The target is a class I SAM-dependent methyltransferase from Actinomycetes.

Target sequence: MLDVGCGTGVPVARSLAATGRRVTGVDISDVQIRRARELVPEAEFIRADATTLAFPPEAFDAVVCLYALIHIPVGEQPALLGRIASWLRPGGWLLVTTGHQAWTGTDEDWLGGGAAMWWSHADAATNRSWLLCAGLEVAHEEFVPEGDSGHVLFWARRPVS

Starting nanobody (VHH), numbered sequentially along the chain: QVQLVESGGGLVQAGGSLRLSCAASGSSISTYILGWYRQAPGKQREVVATSFPDGETDYADSVKGRFTISRDNDKNTVDLQMNNLKPEDTADYYCRALRILSISKILDYWGQGTQVTVSS

The two are predicted to dock like this:
Amino acid sequence: MLDVGCGTGVPVARSLAATGRRVTGVDISDVQIRRARELVPEAEFIRADATTLAFPPEAFDAVVCLYALIHIPVGEQPALLGRIASWLRPGGWLLVTTGHQAWTGTDEDWLGGGAAMWWSHADAATNRSWLLCAGLEVAHEEFVPEGDSGHVLFWARRPVS
Amino acid sequence: QVQLVESGGGLVQAGGSLRLSCAASGSSISTYILGWYRQAPGKQREVVATSFPDGETDYADSVKGRFTISRDNDKNTVDLQMNNLKPEDTADYYCRALRILSISKILDYWGQGTQVTVSS
Repeated sequence: MLDVGCGTGVPVARSLAATGRRVTGVDISDVQIRRARELVPEAEFIRADATTLAFPPEAFDAVVCLYALIHIPVGEQPALLGRIASWLRPGGWLLVTTGHQAWTGTDEDWLGGGAAMWWSHADAATNRSWLLCAGLEVAHEEFVPEGDSGHVLFWARRPVS
Repeated sequence: QVQLVESGGGLVQAGGSLRLSCAASGSSISTYILGWYRQAPGKQREVVATSFPDGETDYADSVKGRFTISRDNDKNTVDLQMNNLKPEDTADYYCRALRILSISKILDYWGQGTQVTVSS
């Protein structure tokens, strides 16, 4: 399994590792990767940029991308989804979070830390279309509320044949 | 808020069959990754079978072709049909329901377990 944008590996990479599957987490932050190796020693962690990340075709039975997609430019997001689809073996699945409504913006004081955070995303219909164009089937789509907003969670599968 | 209760364990002779059942309550399991896990005395817990929300299933190599996981979203159950049982299948069997909502939010529930003993 591959976790793109894994953060500290908690709770997601740790919960997936408990299935007995081999988990590889990727994050661009050195701090997050160091903490992930301490917190989830049973998984493998790689510091990398998701926009340049490369794996062999069909290397993974599943991919989870719960944060990284919306933190790259919206114009690059279809290409990332296409690469993720190529990394899945036939019958493999993708769990991905996307925006609900089209948005591009920054938060000058993200999490109270004084650092600006930039993100952009398309609406749910556009994201669904990009998953279909990548050759994936959408098995489930759900709005997950977070405060006054939220995100869309997609379950997608690479067809067996 | 999901509660999982396993049943159907017991003593069986080698070559026999058992059907384990896991009844869920509190919420629908239709969007959960469901699984059966087992733990033999002195060993680590291992995944036996997984059922995904889209109907796909995975099996450990040691049980493939002998065990079948099935979910019934209407009855809110996930079952494990175990055929051609071997002494090596002796373990406590656990039902799990996992739902990943975001990078920081998961729902992860375990049953209390049911014991399976396979005599030679």

All structures and changes in binding described here are computed predictions, not measurements.

The first candidate, I100K, is predicted to weaken binding relative to the starting design, which remains the parent. In the binder's CDR3, Ile100 lies against a hydrophobic patch formed by target Val12, Leu16, Leu66 and Leu95. With lysine there, the nanobody adopts a different pose, in which Lys100 meets target Ile28 and forms a salt bridge with Asp27. The patch probably cannot accommodate a charge, and the new ion pair does not appear to compensate.

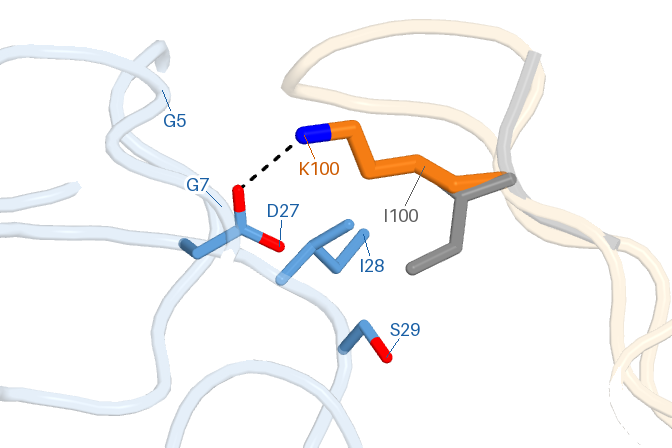
I100K near target Gly5, Gly7, Asp27, Ile28 and Ser29, with the old binder laid onto the new pose, the old side chain gray, the new one orange and target residues blue. Throughout, dashed lines are the polar contacts of just the one model drawn; the text counts only contacts that most of the models share.

Predicted affinity decreases with T31S+F52Y+P53S, and the parent is kept. In CDR1, Ser31 loses the contact that threonine makes with target His140. In CDR2, Ser53 only grazes target Trp155, on which proline rests, although Tyr52 reaches that ring while staying against Trp93. Binder Asp58 also comes near the like-charged target Asp61. Lost packing is a plausible cause, but the changes cannot be judged separately.

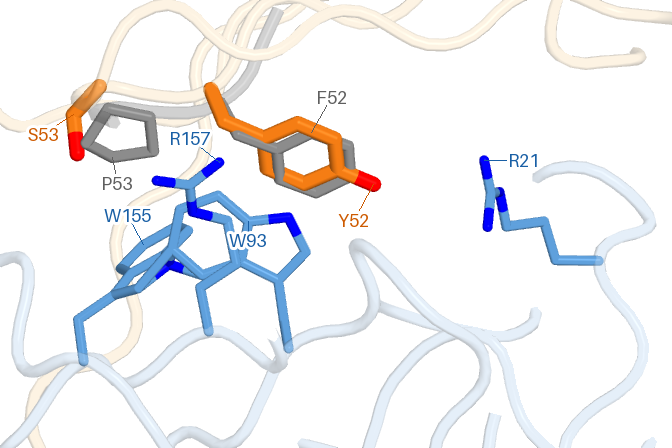
F52Y and P53S beside target Arg21, Trp93, Trp155 and Arg157.

I106V, in CDR3, is predicted to strengthen binding and becomes the parent. Ile106 contacts target Pro11, whereas the shorter valine contacts both Pro11 and Val12. Elsewhere, binder Asp54 gains a backbone hydrogen bond to target Arg157. Trimming the side chain while keeping it nonpolar may let the binder settle more closely.

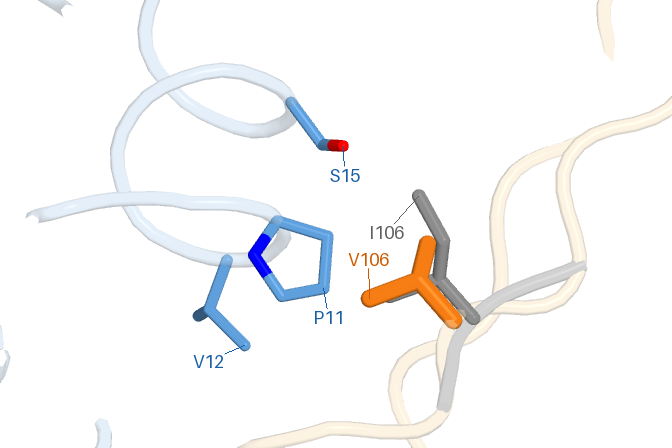
I106V with target Pro11, Val12 and Ser15.

G55D leaves predicted affinity about the same and is not carried forward. Neither glycine nor aspartate at this CDR2 position holds a steady contact with the target, which may explain why the added charge is tolerated. The backbone hydrogen bond from neighboring Asp54 to target Arg157 disappears without evident cost.

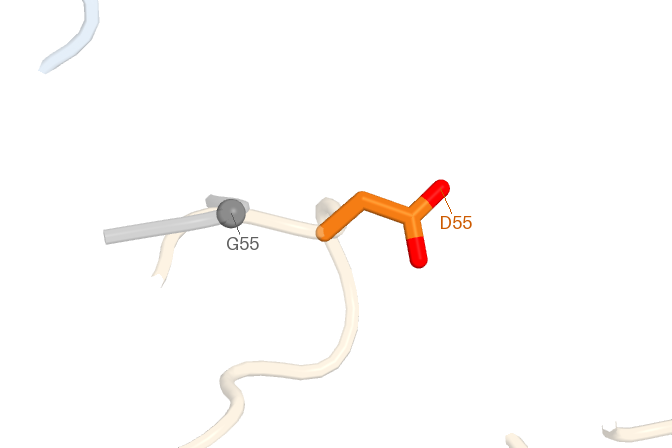
G55D, with no target residue close enough to be drawn.

With S102Y, predicted affinity decreases sharply, so the parent stands. Ser102 in CDR3 sits against target Tyr67, but the tyrosine instead contacts target Glu146 and hydrogen-bonds to it. The aromatic ring may be too large for the space serine occupies, and a new hydrogen bond is apparently no substitute for the original fit.

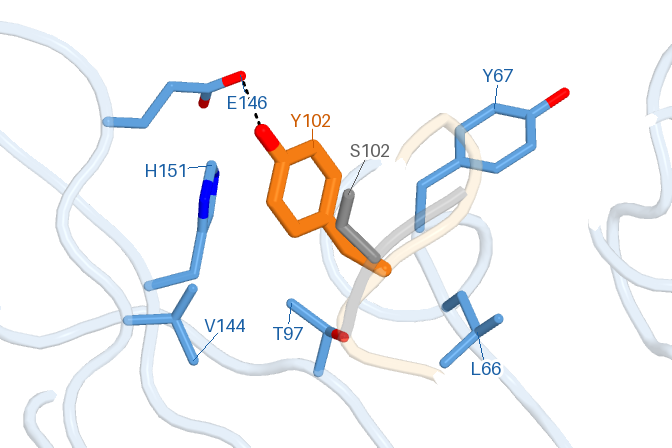
S102Y among target Leu66, Tyr67, Thr97, Val144, Glu146 and His151.

V106L is predicted to weaken binding, and valine stays. Leucine retains the contacts with target Pro11 and Val12 and extends to Ser15, but binder Leu101 loses its backbone hydrogen bond to target His151. The longer, differently branched side chain may nudge CDR3 out of position, so that extra local contact comes at a cost elsewhere in the loop.

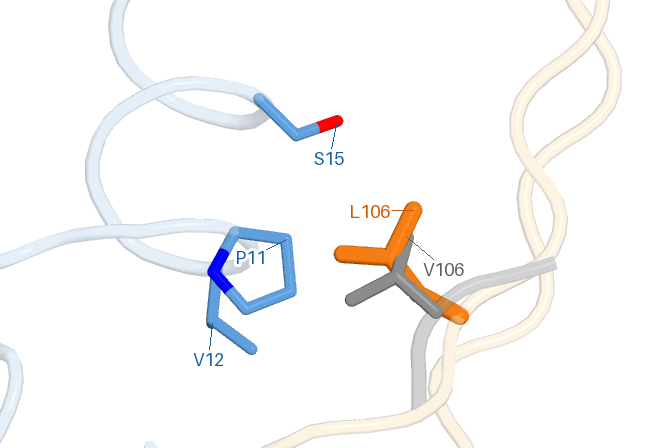
V106L with target Pro11, Val12 and Ser15.

For T31N+D54Y+D108Q, predicted affinity increases, and all three changes pass into the parent. Thr31 touches target His140 and Trp155, while Asn31 gives up Trp155 and adds a hydrogen bond to His140. Tyr54 lies against target Ala139, His140 and Trp155, replacing the aspartate's contact with Trp93 and backbone hydrogen bond to Arg157. Position 108 in CDR3 only brushes target Ser15 either way. The contacts suggest positions 31 and 54 as the likelier contributors, though this candidate isolates neither.

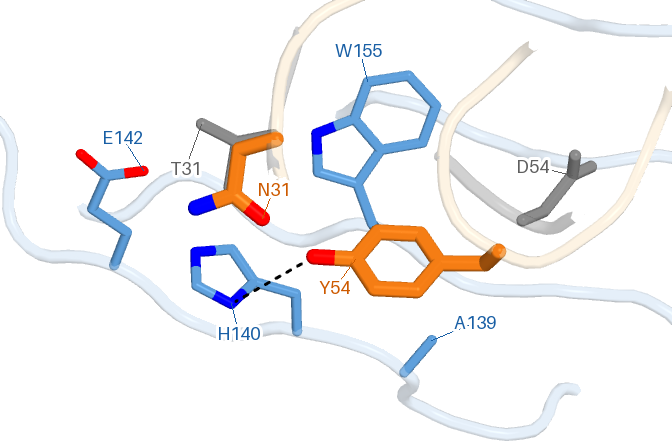
D54Y and T31N near target Ala139, His140, Glu142 and Trp155, with the old binder laid onto the new pose.

I33E+F52Y+D58E is predicted to weaken binding greatly and is set aside. Ile33 in CDR1 lightly touches target Leu16, Thr19 and Trp155, whereas Glu33 forms a salt bridge with target Arg21. Tyr52 keeps target Trp93 but trades the phenylalanine's packing against Met1 and Arg21 for a hydrogen bond to Arg21. Glu58 loses the aspartate's salt bridge with that arginine and lies near the like-charged target Asp61. Binder Tyr37 and Thr50 also lose their hydrogen bonds to the backbone of target Ala18 and Thr19, respectively. Together, the rearranged polar groups seem to unseat this side of the interface.

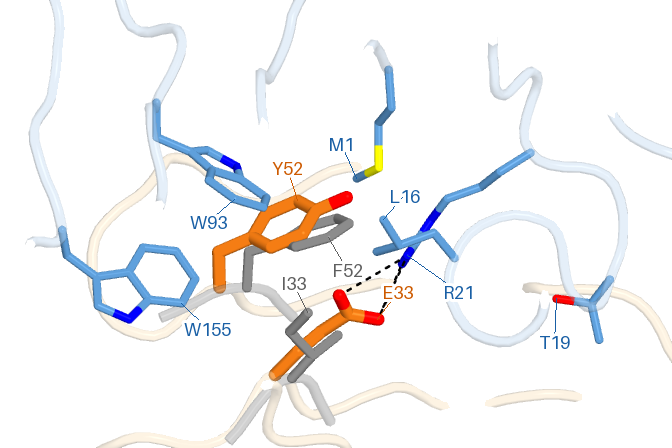
F52Y and I33E among target Met1, Leu16, Thr19, Arg21, Trp93 and Trp155.

The reversion V106I makes little difference to predicted affinity, and the parent keeps valine. Isoleucine again contacts target Pro11 without Val12, while binder Ile103 picks up target Leu66, perhaps offsetting the loss. The earlier advantage of valine thus appears to depend on the rest of the binder.

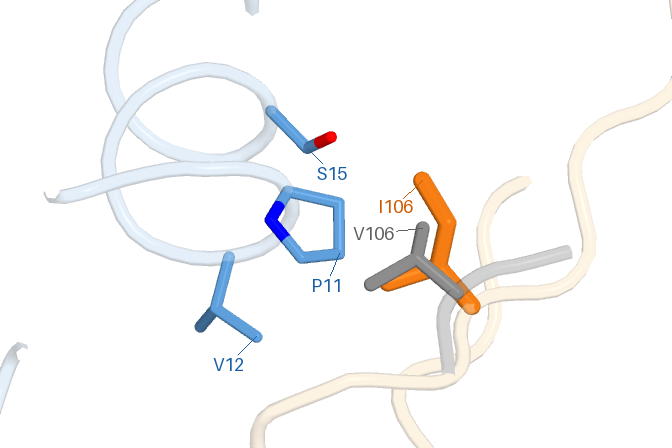
V106I with target Pro11, Val12 and Ser15.

A large decrease in predicted affinity follows I100V+L101T+S104H, and these CDR3 changes are dropped. Val100 still meets target Val12 and Leu95 but no longer reaches Leu16. Thr101 makes a backbone hydrogen bond to target His151 yet lacks the leucine's contact with Val144. Position 104 stays peripheral, with serine skimming target Pro11 and histidine skimming Pro11 and Leu111. Reduced hydrophobic bulk at positions 100 and 101 is the likeliest explanation, although each change's share is unknown.

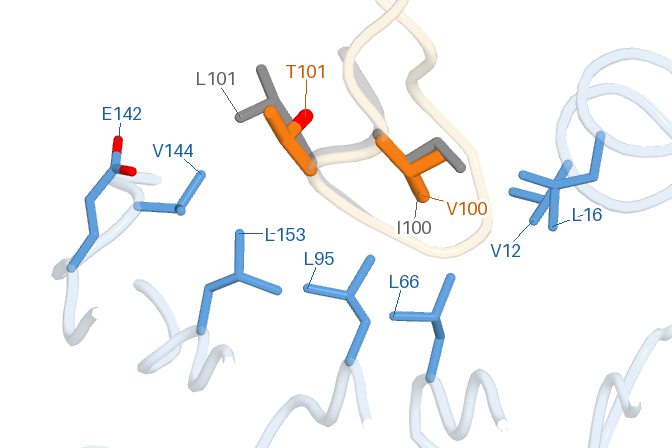
I100V and L101T among target Val12, Leu16, Leu66, Leu95, Glu142, Val144 and Leu153.

E56Y, in CDR2, is predicted to weaken binding, leaving the parent in place. Glu56 forms salt bridges with target Arg21 and Arg89 and a hydrogen bond with Trp93. Tyrosine hydrogen-bonds to Arg21 and rests against target Asp61 and Trp93, but a neutral ring probably cannot replace a carboxylate beside these positive charges.

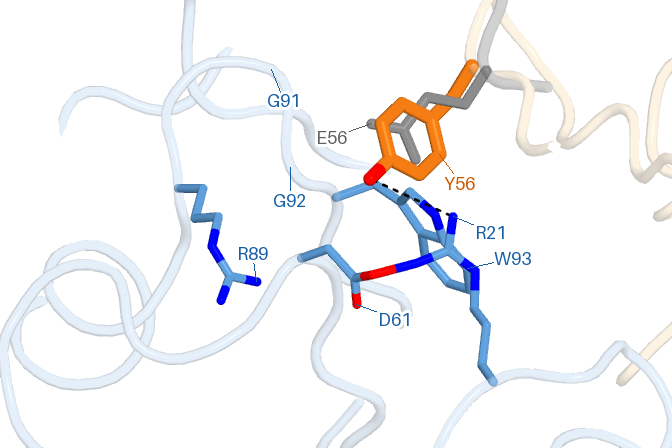
E56Y near target Arg21, Asp61, Arg89, Gly91, Gly92 and Trp93.

Predicted affinity is essentially unchanged by I103A, which is not adopted. Ile103 in CDR3 contacts target Tyr67, and alanine, despite its size, contacts both Leu66 and Tyr67. A methyl group appears sufficient here, possibly because the loop itself runs close to the target.

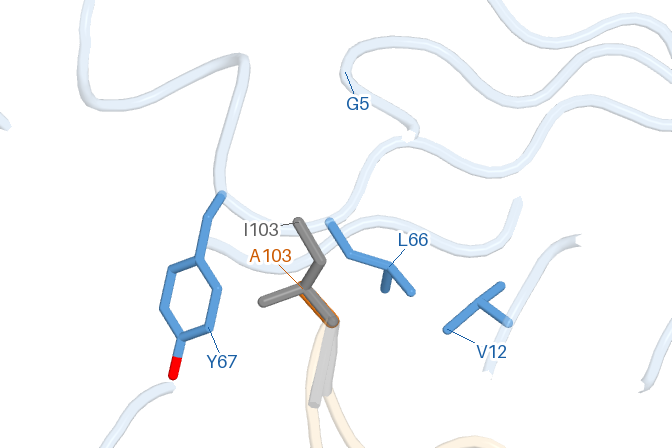
I103A with target Gly5, Val12, Leu66 and Tyr67.

The combination N31T+E56Y+I103A decreases predicted affinity, and the parent is retained. Thr31 stays against target His140 but lacks the asparagine's hydrogen bond, and Ala103 again meets target Leu66 and Tyr67. Tyr56 hydrogen-bonds to target Arg21 and Asp61 in place of the glutamate's salt bridges. Because E56Y alone is unfavorable and I103A alone is neutral, the missing charge probably accounts for much of the result, while the effect of N31T is unresolved.

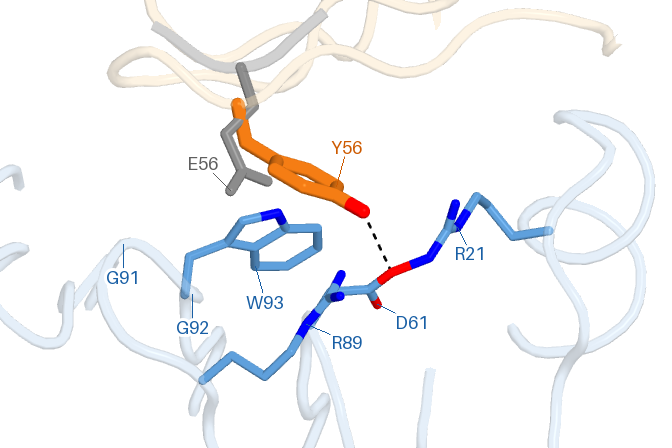
E56Y in the combined candidate, near target Arg21, Asp61, Arg89, Gly91, Gly92 and Trp93.

I33T+I103V+S104T is predicted to weaken binding substantially and is discarded. Of the isoleucine's light contacts with target Leu16, Thr19 and Trp155, Thr33 keeps only Thr19. Val103 adds target Leu66 to the existing Tyr67 contact, and Thr104, like serine, scarcely reaches target Pro11. Binder Arg96 loses a hydrogen bond to the backbone of target Ser15. These modest differences do not readily explain so large an effect, though the tolerance of alanine at position 103 directs suspicion toward the other changes.

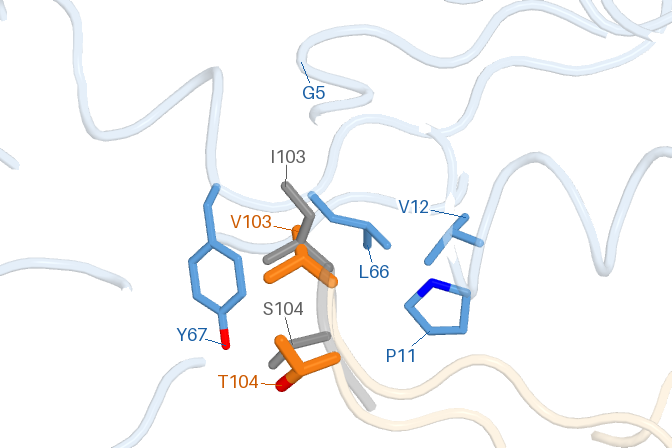
I103V and S104T with target Gly5, Pro11, Val12, Leu66 and Tyr67.

With Y54I, predicted affinity increases, and the candidate becomes the parent. Where tyrosine lies against target Ala139, His140 and Trp155, isoleucine fits among Trp93, Ala139, Trp155, Ala156 and Arg157 and restores the backbone hydrogen bond to Arg157. Binder Asn31 shifts from target His140 to a hydrogen bond with Glu142, while binder Tyr37 and Phe52 lose packing against target Ala18 and Met1, respectively. A branched aliphatic side chain seems to suit this tryptophan-lined surface well enough to outweigh those losses.

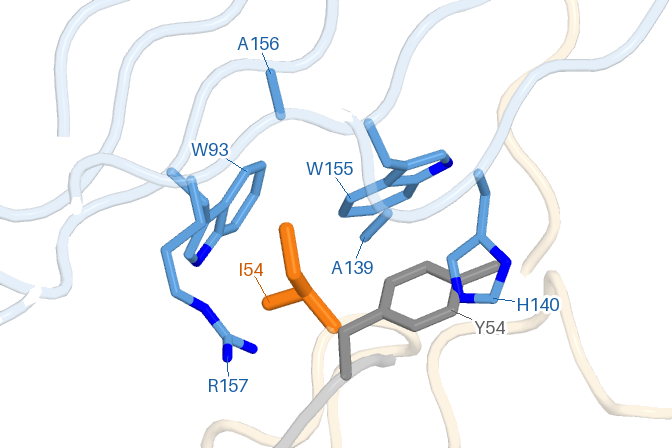
Y54I among target Trp93, Ala139, His140, Trp155, Ala156 and Arg157.

I100G brings a steep decrease in predicted affinity and is not kept. Ile100 lies against target Val12, Leu16 and Leu95, whereas glycine makes no lasting contact. Binder Ile54 also loses target Ala156. Removing the side chain presumably leaves the hydrophobic patch uncovered and may loosen CDR3, consistent with the unfavorable candidates that carry lysine or valine here.

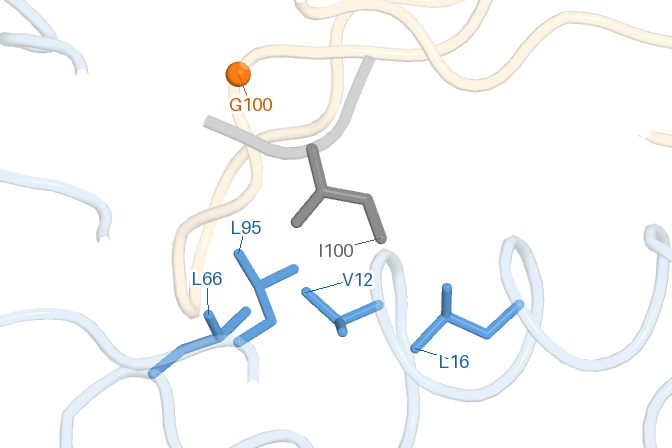
I100G with target Val12, Leu16, Leu66 and Leu95.

The best design overall carries T31N+D54I+I106V+D108Q relative to the start. It is predicted to bind far more strongly than the starting nanobody, and its interface is modelled with confidence.

Final sequence: QVQLVESGGGLVQAGGSLRLSCAASGSSISNYILGWYRQAPGKQREVVATSFPIGETDYADSVKGRFTISRDNDKNTVDLQMNNLKPEDTADYYCRALRILSISKVLQYWGQGTQVTVSS

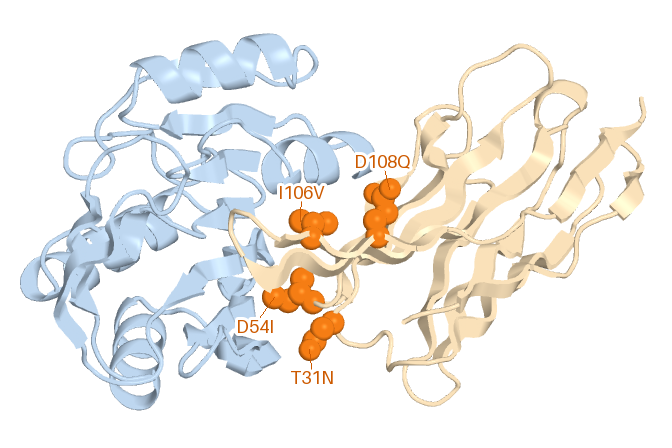
The whole final complex, with the target pale blue, the binder pale orange and the side chains that differ from the start as orange spheres.

Against this target, the predictions favor a binder that covers two largely nonpolar surfaces. CDR3 covers one, with Ile100 on target Val12, Leu16 and Leu95, Leu101 on Val144, and a beta-branched residue at position 106 beside Pro11. CDR2 covers the other, around target Trp93 and Trp155, using Phe52, Pro53 and isoleucine in preference to tyrosine at position 54. Complementary charges border these surfaces: binder Glu56 pairs with target Arg21 and Arg89, binder Asp58 with Arg21, and binder Arg99, which is never varied, with target Glu142. Binder Asn31, Tyr37 and Thr50 add hydrogen bonds, while position 55 tolerates aspartate and position 103 alanine.

On the binder, the predictions disfavor a positive charge or a missing side chain at position 100, a bulky ring at 102, leucine at 106 and loss of the acid at 56. Polar residues at position 33 and an acid drawn toward target Asp61 also look unfavorable, although that evidence comes only from combined changes.